User: A lysine juts from a helix beside the strands of this site, on a bacterial chemotaxis phosphatase CheX-like domain-containing protein.

The target is: MLFPVGFIVEFAKKIIKSTEEIFNTMIFMEISAGDPLTEGKEVLDCHISAMIGLTGDFSSMLAIHCPGTVGMAITGEMLGMDVEEVDADVKDTLGEIANMVAGGIKQAFAAENVRLELSIPTTVSGKSYTVSSPTKSNRVIIPFDLEQGRFFVEMKYNLT

The starting minibinder is: DRRKRWVITFTPDDDDADVRRLDVDPRVFDDRGRERFDVDLDIEVDFEDGEFVIFVDIDLSDPRLRRLELRLRDPDTGRLLNTIEIDFR

Predicted starting complex, target first:
């Protein structure tokens, strides 16, 4: 039996661990996790979102929300080039990061005998927006700080 | 297997804070960049507490569909307020 409060802490731990590992081993950027948020007004200042579903033993969605400048900085580090606009490379990079972070979370749940499958990532871009699934659900948002600003990893989930 | 749904919340800039209605002009493109008009797409818009809530429901049974572009306009002036792009992979 899964309890919502304890499960929120477990989601936050898995998000932080997976995100830090990806940034440490694949991107080589220093990041710091902040305190979990349940409502994130700061997410409205983001210009790119990458979303990926994790479904199986339960239904969930992971999203990375990013200001354009932060997305460009991350993309530049991964590709080894200057990135001066939010373009297809930035969108593709955030989608790949969402896939890698979700993969780490999938593996962490597999170690607890919880089976999840990943969808293909979707990206959304615009100004002053948020994006989510229409289903009411529990969620946790972890902010991450880096030199260039702040991005957010959000997980929405439905335990039944 | 084929319908996808999003809820998008959009808050106008301070310069457009008095905008209370939203015209949503959707355009769907395939993997060759061609605009498609044969797509089952439903859009509903509500205005709640100073922000627009846009419900998007699209049939993605055709795997060649790649991108949905939502152009958000003030219906009174025609002014473009935002462009939101959703890329399907």
């Amino acid at each position: 039996m899964l309890f919502p409060v304890g499960f929120i802490v477990e989601f936050a731990k898995k998000i932080i661990k997976s995100t830090e590992e990806i940034f440490n081993t694949m991107i080589f950027m220093e990041i710091s996790a902040g305190d979990p948020l349940t409502e994130g007004k700061e997410v409205l200042d983001c210009h790119i979102s990458a979303m990926i579903g994790l479904t199986g033993d339960f239904s969930s969605m992971l999203a990375i929300h990013c200001p354009g400048t932060v997305g460009m900085a991350i993309t530049g580090e991964m590709l080894g080039m200057d990135v001066e606009e939010v373009d297809a490379d930035v969108k593709d990079t955030l989608g790949e990061i969402a896939n890698m972070v979700a993969g780490g979370i999938k593996q962490a749940f597999a170690a607890e005998n919880v089976r999840l499958e990943l969808s293909i990532p979707t990206t959304v871009s615009g100004k002053s927006y948020t994006v989510s699934s229409p289903t009411k659900s529990n969620r946790v948002i972890i902010p991450f700080d880096l030199e260039q600003g702040r991005f957010f990893v959000e997980m929405k989930y439905n335990l039944t | 297997d084929r319908r996808k749904r999003w809820v998008i919340t959009f808050t106008p800039d301070d310069d457009d804070a008095d905008v209370r209605r939203l015209d949503v002009d959707p355009r769907v493109f395939d993997d060759r960049g061609r605009e498609r008009f044969d797509v089952d797409l439903d859009i509903e818009v509500d205005f709640e507490d100073g922000e627009f809530v846009i419900f998007v429901d699209i049939d993605l049974s055709d795997p060649r569909l790649r991108r949905l572009e939502l152009r958000l306009r003030d219906p009174d002036t025609g002014r473009l307020l935002n462009t939101i792009e959703i890329d399907f992979r």

How do they meet?

Reply: The binder's first strand pairs with the target around Thr130 and Ser132, and its sixth with Thr123 and Ser125. Binder Glu85 and Asp87 form salt bridges with that lysine, Lys91. All structures and binding effects here are computed, not measured. Each step mutates the template, meaning the best design so far.

User: What does I84V/D87E/R89E do?

Reply: It scores far below the template, with no reliable placement. Binder Asp87 originally engages target Lys91 and Thr123, Arg89 rests on Pro121, and Ile84 grazes Tyr129. A longer acid at 87 may fit poorly, but the mutations cannot be separated.

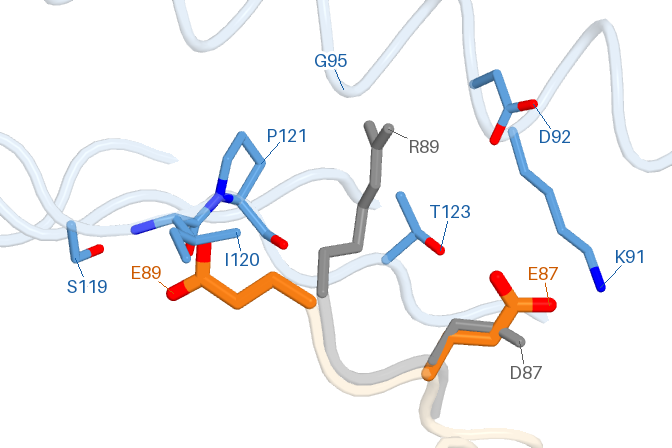
D87E and R89E overlaid on the earlier pose near target Lys91, Pro121 and Thr123, with old side chains gray, new ones orange and target residues blue. Each close-up shows one of several predicted models, with close polar atoms joined by dashes; the text goes by what most predictions agree on, which may be fewer bonds.

User: And E85T?

Reply: This scores above the template and replaces it. Position 85 keeps its backbone hydrogen bond to target Ser125 but loses the Lys91 salt bridge, and binder Asp87 loses a hydrogen bond to Thr123. Threonine's preference for strands may outweigh those losses.

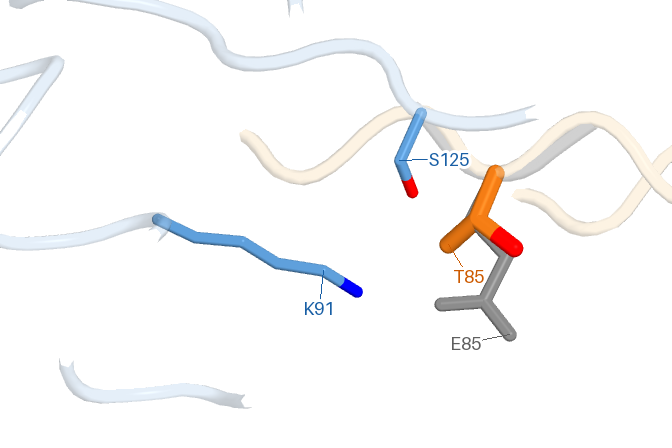
E85T beside target Lys91 and Ser125.

User: What about N82S, on the same strand?

Reply: It scores far above the template and is carried forward. Serine retains the hydrogen bond to target Lys127's backbone without asparagine's packing there. Binder Ile84 now packs against Tyr129, while Arg5 and Trp6 loosen their contacts. The smaller residue may let the strand settle better.

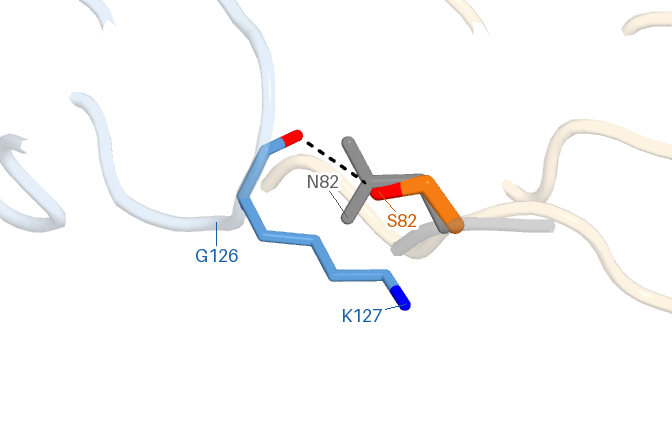
N82S beside target Gly126 and Lys127.

User: F55Y?

Reply: The score is about level, so the template stays. Neither ring, on the binder's fourth strand, makes lasting target contact.

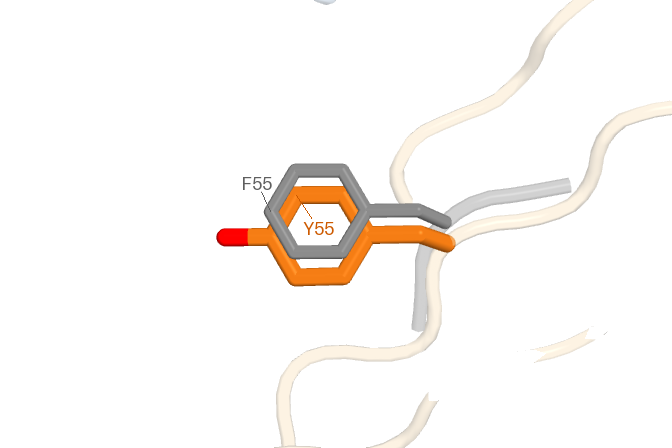
F55Y, with no target residue near enough to draw.

User: How does T9I/D31R/S82D fare?

Reply: Far below the template, and the model cannot place it confidently. In the template, binder Thr9 pairs with target Thr130, Ser82 bonds to Lys127, and loop residue Asp31 lies off the interface. Either strand mutation could be responsible.

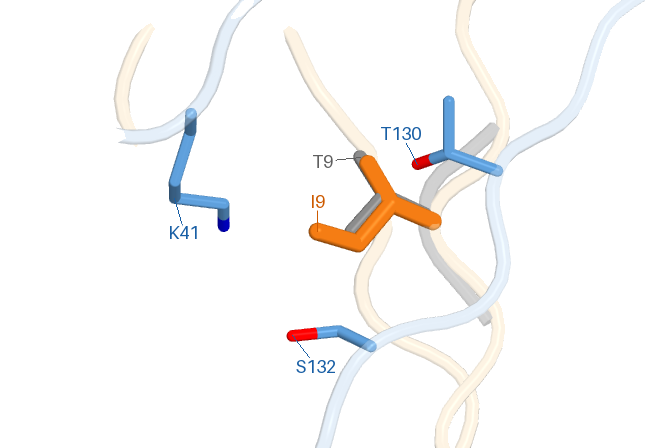
T9I near target Lys41, Thr130 and Ser132.

User: And I8Y/T9I/R89L?

Reply: This also scores far below, with an uncertain pose. Binder Ile8 brushes target Val124 and Tyr129 in the template, and Arg89 brushes Pro121. Tyrosine might crowd the first strand beside Thr9's pairing with Thr130, though no mutation is isolated.

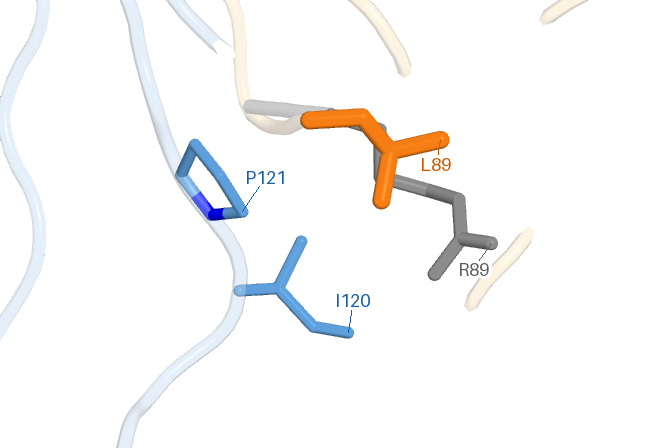
R89L overlaid on the earlier pose near target Ile120 and Pro121.

User: What happens with F37E?

Reply: It roughly ties with the template and is set aside. This binder loop position has no persistent target contact as either ring or acid.

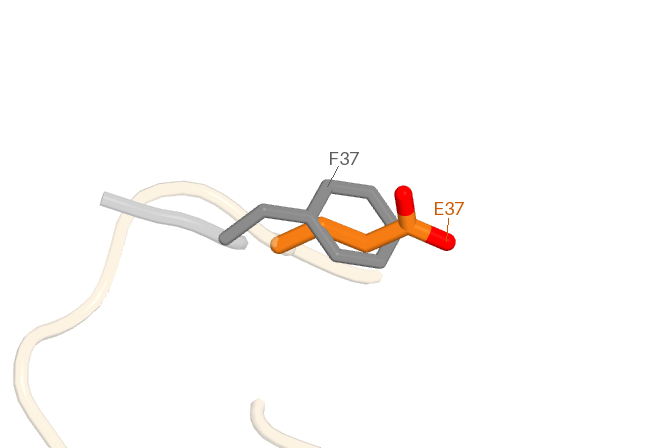
F37E, with no target residue in drawing range.

User: T85R?

Reply: The score falls far below the template's. Binder Thr85's backbone bond to target Ser125 gives way to an unresolved pose. Arginine's positive charge plausibly repels nearby Lys91.

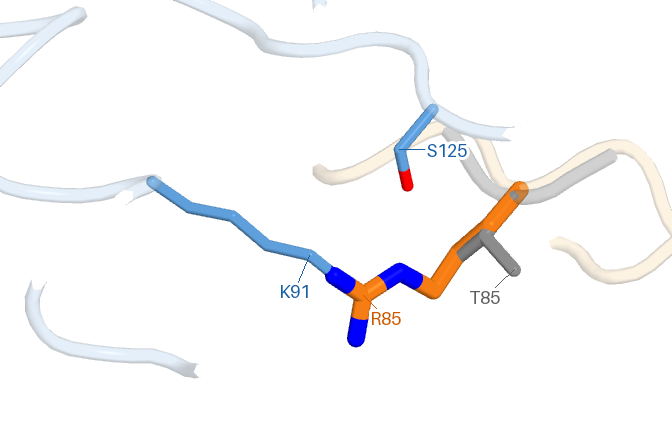
T85R overlaid on the earlier pose beside target Lys91 and Ser125.

User: And T85Y?

Reply: Tyrosine scores about the same as threonine, which stays. The backbone bond to target Ser125 survives, suggesting that bulk is tolerated here when uncharged.

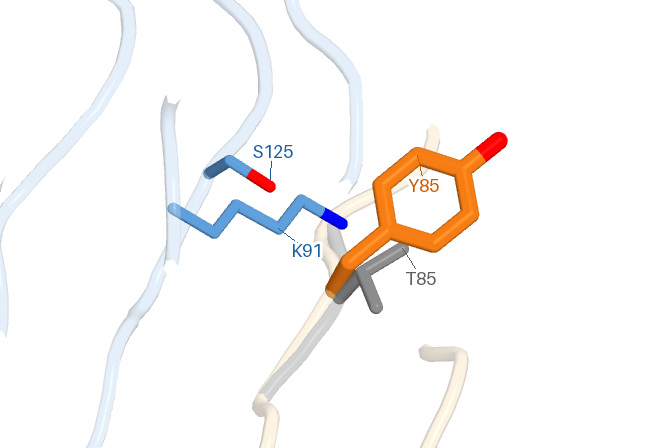
T85Y beside target Lys91 and Ser125.

User: What does W6N do?

Reply: It scores far below the template, leaving no trustworthy pose. Binder Trp6 only skims target Met51, Thr122, Val124 and Val131, so contacts explain little. Its ring may shelter that largely nonpolar patch or support the binder's fold.

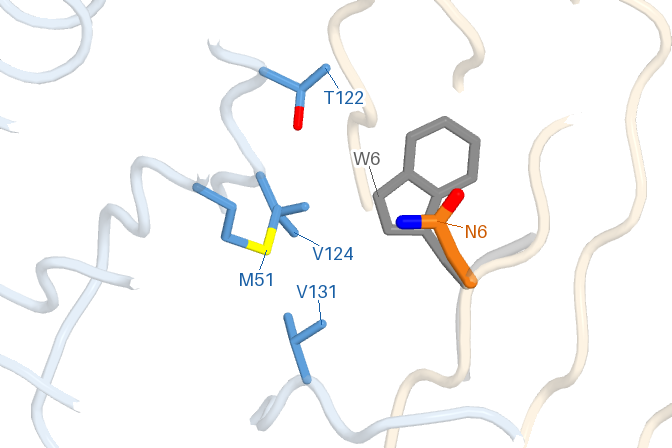
W6N overlaid on the earlier pose near target Met51, Thr122, Val124 and Val131.

User: V7L/S82A/F88M?

Reply: That lands far below the template. The binder shifts, losing Val7's hold on target Ser132 and Pro134, Ser82's bond to Lys127 and Phe88's light touch on Pro121. Leucine favors strands less than valine, and alanine lacks a hydroxyl; either could contribute.

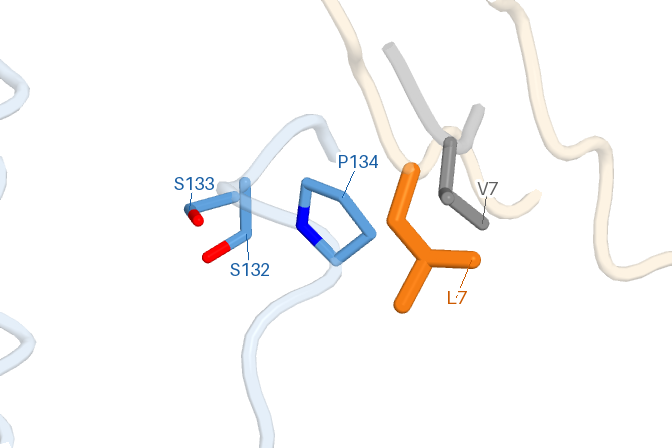
V7L near target Ser132, Ser133 and Pro134.

User: How about T9I/S82A/F88P?

Reply: It scores far below and adopts a different pose. None of the mutated positions keeps steady contact, so the bonds to target Thr130 and Lys127 disappear. Proline could also distort the backbone beside binder Asp87.

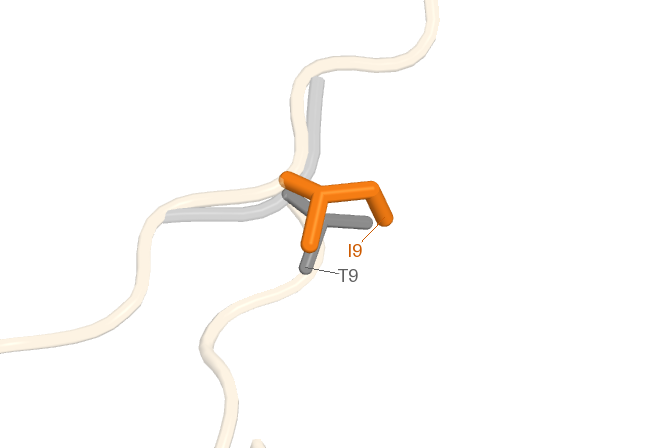
T9I with the binders overlaid and no target residue close enough to draw.

User: T85K?

Reply: Lysine scores far below threonine. The Ser125 pairing is replaced by an uncertain placement, as with arginine, strengthening the inference that target Lys91 disfavors a positive neighbor.

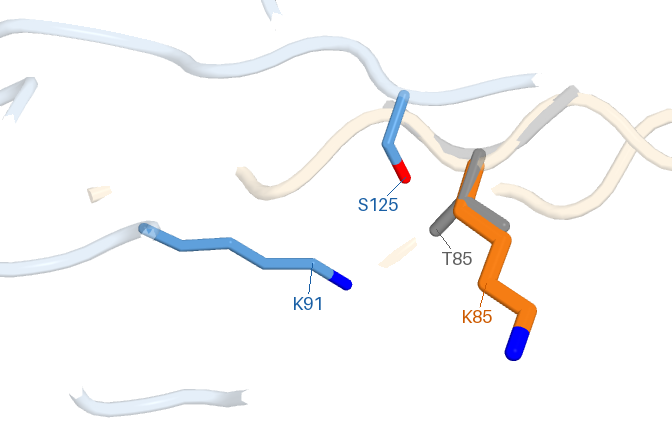
T85K beside target Lys91 and Ser125.

User: And F10L?

Reply: This mutation scores far below the template, with no dependable pose. Binder Phe10 lies against target Ser128, between Thr9 and Thr11, which both pair with the target's backbone. Its flat ring may brace that stretch better than leucine can.

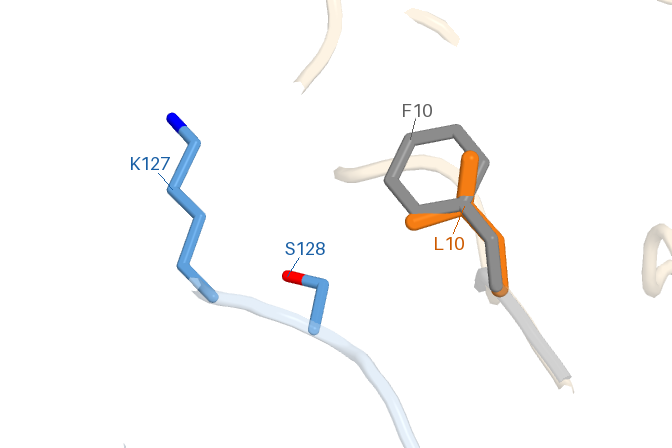
F10L overlaid on the earlier pose near target Lys127 and Ser128.

User: What comes of I84E/T85Y/F88Y?

Reply: A score far below the template's. The binder sits differently, giving up Ile84's packing on target Tyr129, the Ser125 bond and Phe88's faint contacts. T85Y alone is tolerated, so suspicion falls on the others, especially a charge replacing nonpolar Ile84.

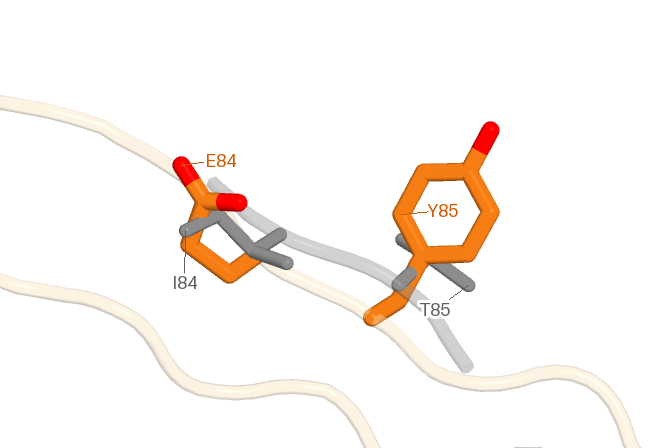
T85Y and I84E with the binders overlaid and no target residue close enough to draw.

User: I84V/I86V/F88Y?

Reply: It scores far below, and its position is unresolved. Binder Ile84 and Ile86 cover target Tyr129 and Val124 in the template. Shorter valines may leave gaps, although the added hydroxyl at 88 could matter too.

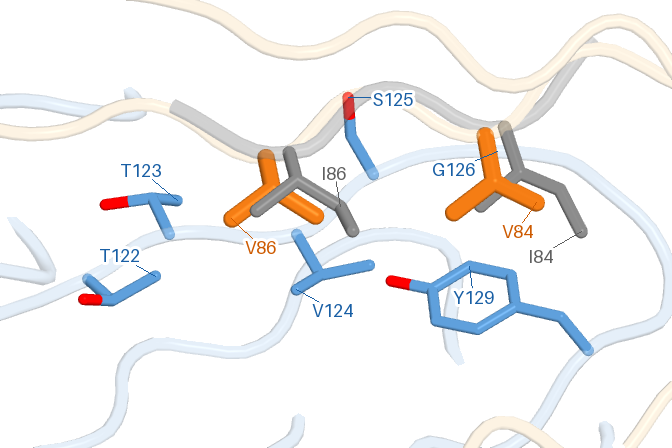
I84V and I86V along target Thr122 to Gly126 and Tyr129.

User: And V7I/F37E/L70Q?

Reply: This scores above the template and takes its place. Binder Ile7 keeps valine's backbone bond to target Ser132 and its packing on Ser132 and Pro134, while Asp87 gains packing against Lys91. Isoleucine may fill the space better while still suiting a strand. However, V7I is not isolated: positions 37 and 70 lie off the interface, but only F37E is known to score level alone.

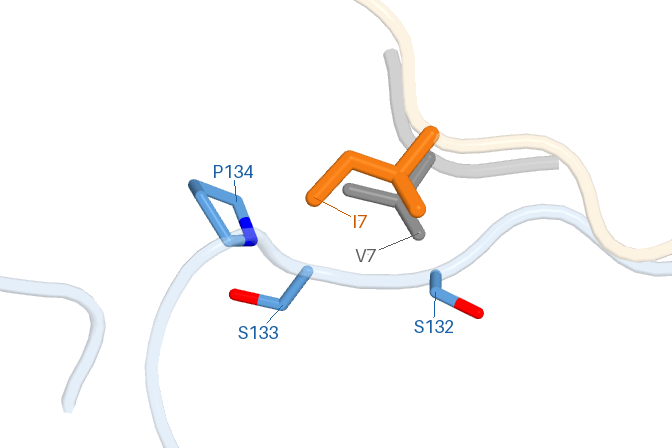
V7I near target Ser132, Ser133 and Pro134.

User: What about I7A/F10I/S82D?

Reply: It scores far below the new template. Binder Asp82 bonds to target Lys127, Ser128 and Tyr129, but the first strand slips: Thr9 pairs with Ser132 instead of Thr130, and Ile10 meets Val131. Ala7 loses contact, as do the Thr11–Ser128 and Ile84–Tyr129 pairs. The new bonds apparently cannot offset the changed alignment.

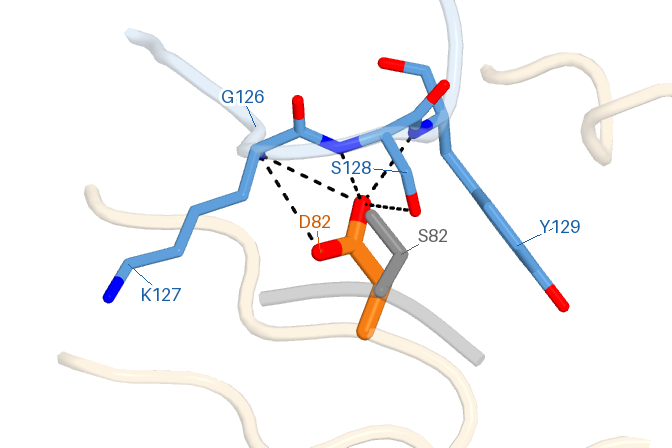
S82D beside target Gly126, Lys127, Ser128 and Tyr129.

User: Which design is best overall?

Reply: The one carrying V7I/F37E/L70Q/N82S/E85T, which scores far above the start and has a confidently predicted interface.

Its sequence is: DRRKRWIITFTPDDDDADVRRLDVDPRVFDDRGREREDVDLDIEVDFEDGEFVIFVDIDLSDPRLRRLEQRLRDPDTGRLLSTITIDFR

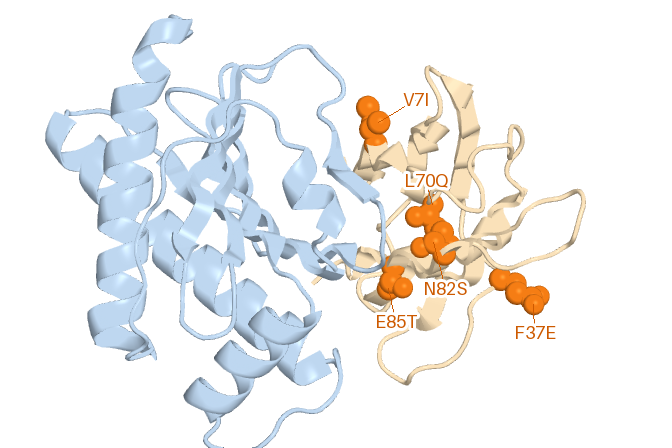
The final complex, with the target pale blue, the binder pale orange and side chains differing from the start as orange spheres.

User: What does this target want from a binder?

Reply: The predictions favor two strands paired with its backbone: binder positions 7, 9 and 11 with target Ser132, Thr130 and Ser128, and positions 85 and 87 with Ser125 and Thr123.

On the first strand, they favor tryptophan at 6, phenylalanine at 10 and a branched nonpolar residue such as isoleucine at 7. On the sixth, they favor a small serine at 82 for Lys127's backbone and an uncharged threonine or tyrosine at 85. Isoleucines at 84 and 86 cover Tyr129 and Val124, and Asp87 meets Lys91, though these positions, like 7 and 9, are only tested in combinations.

They disfavor positive charge at 85, replacing the rings at 6 or 10 with smaller side chains, and combinations that shift the strand pairing.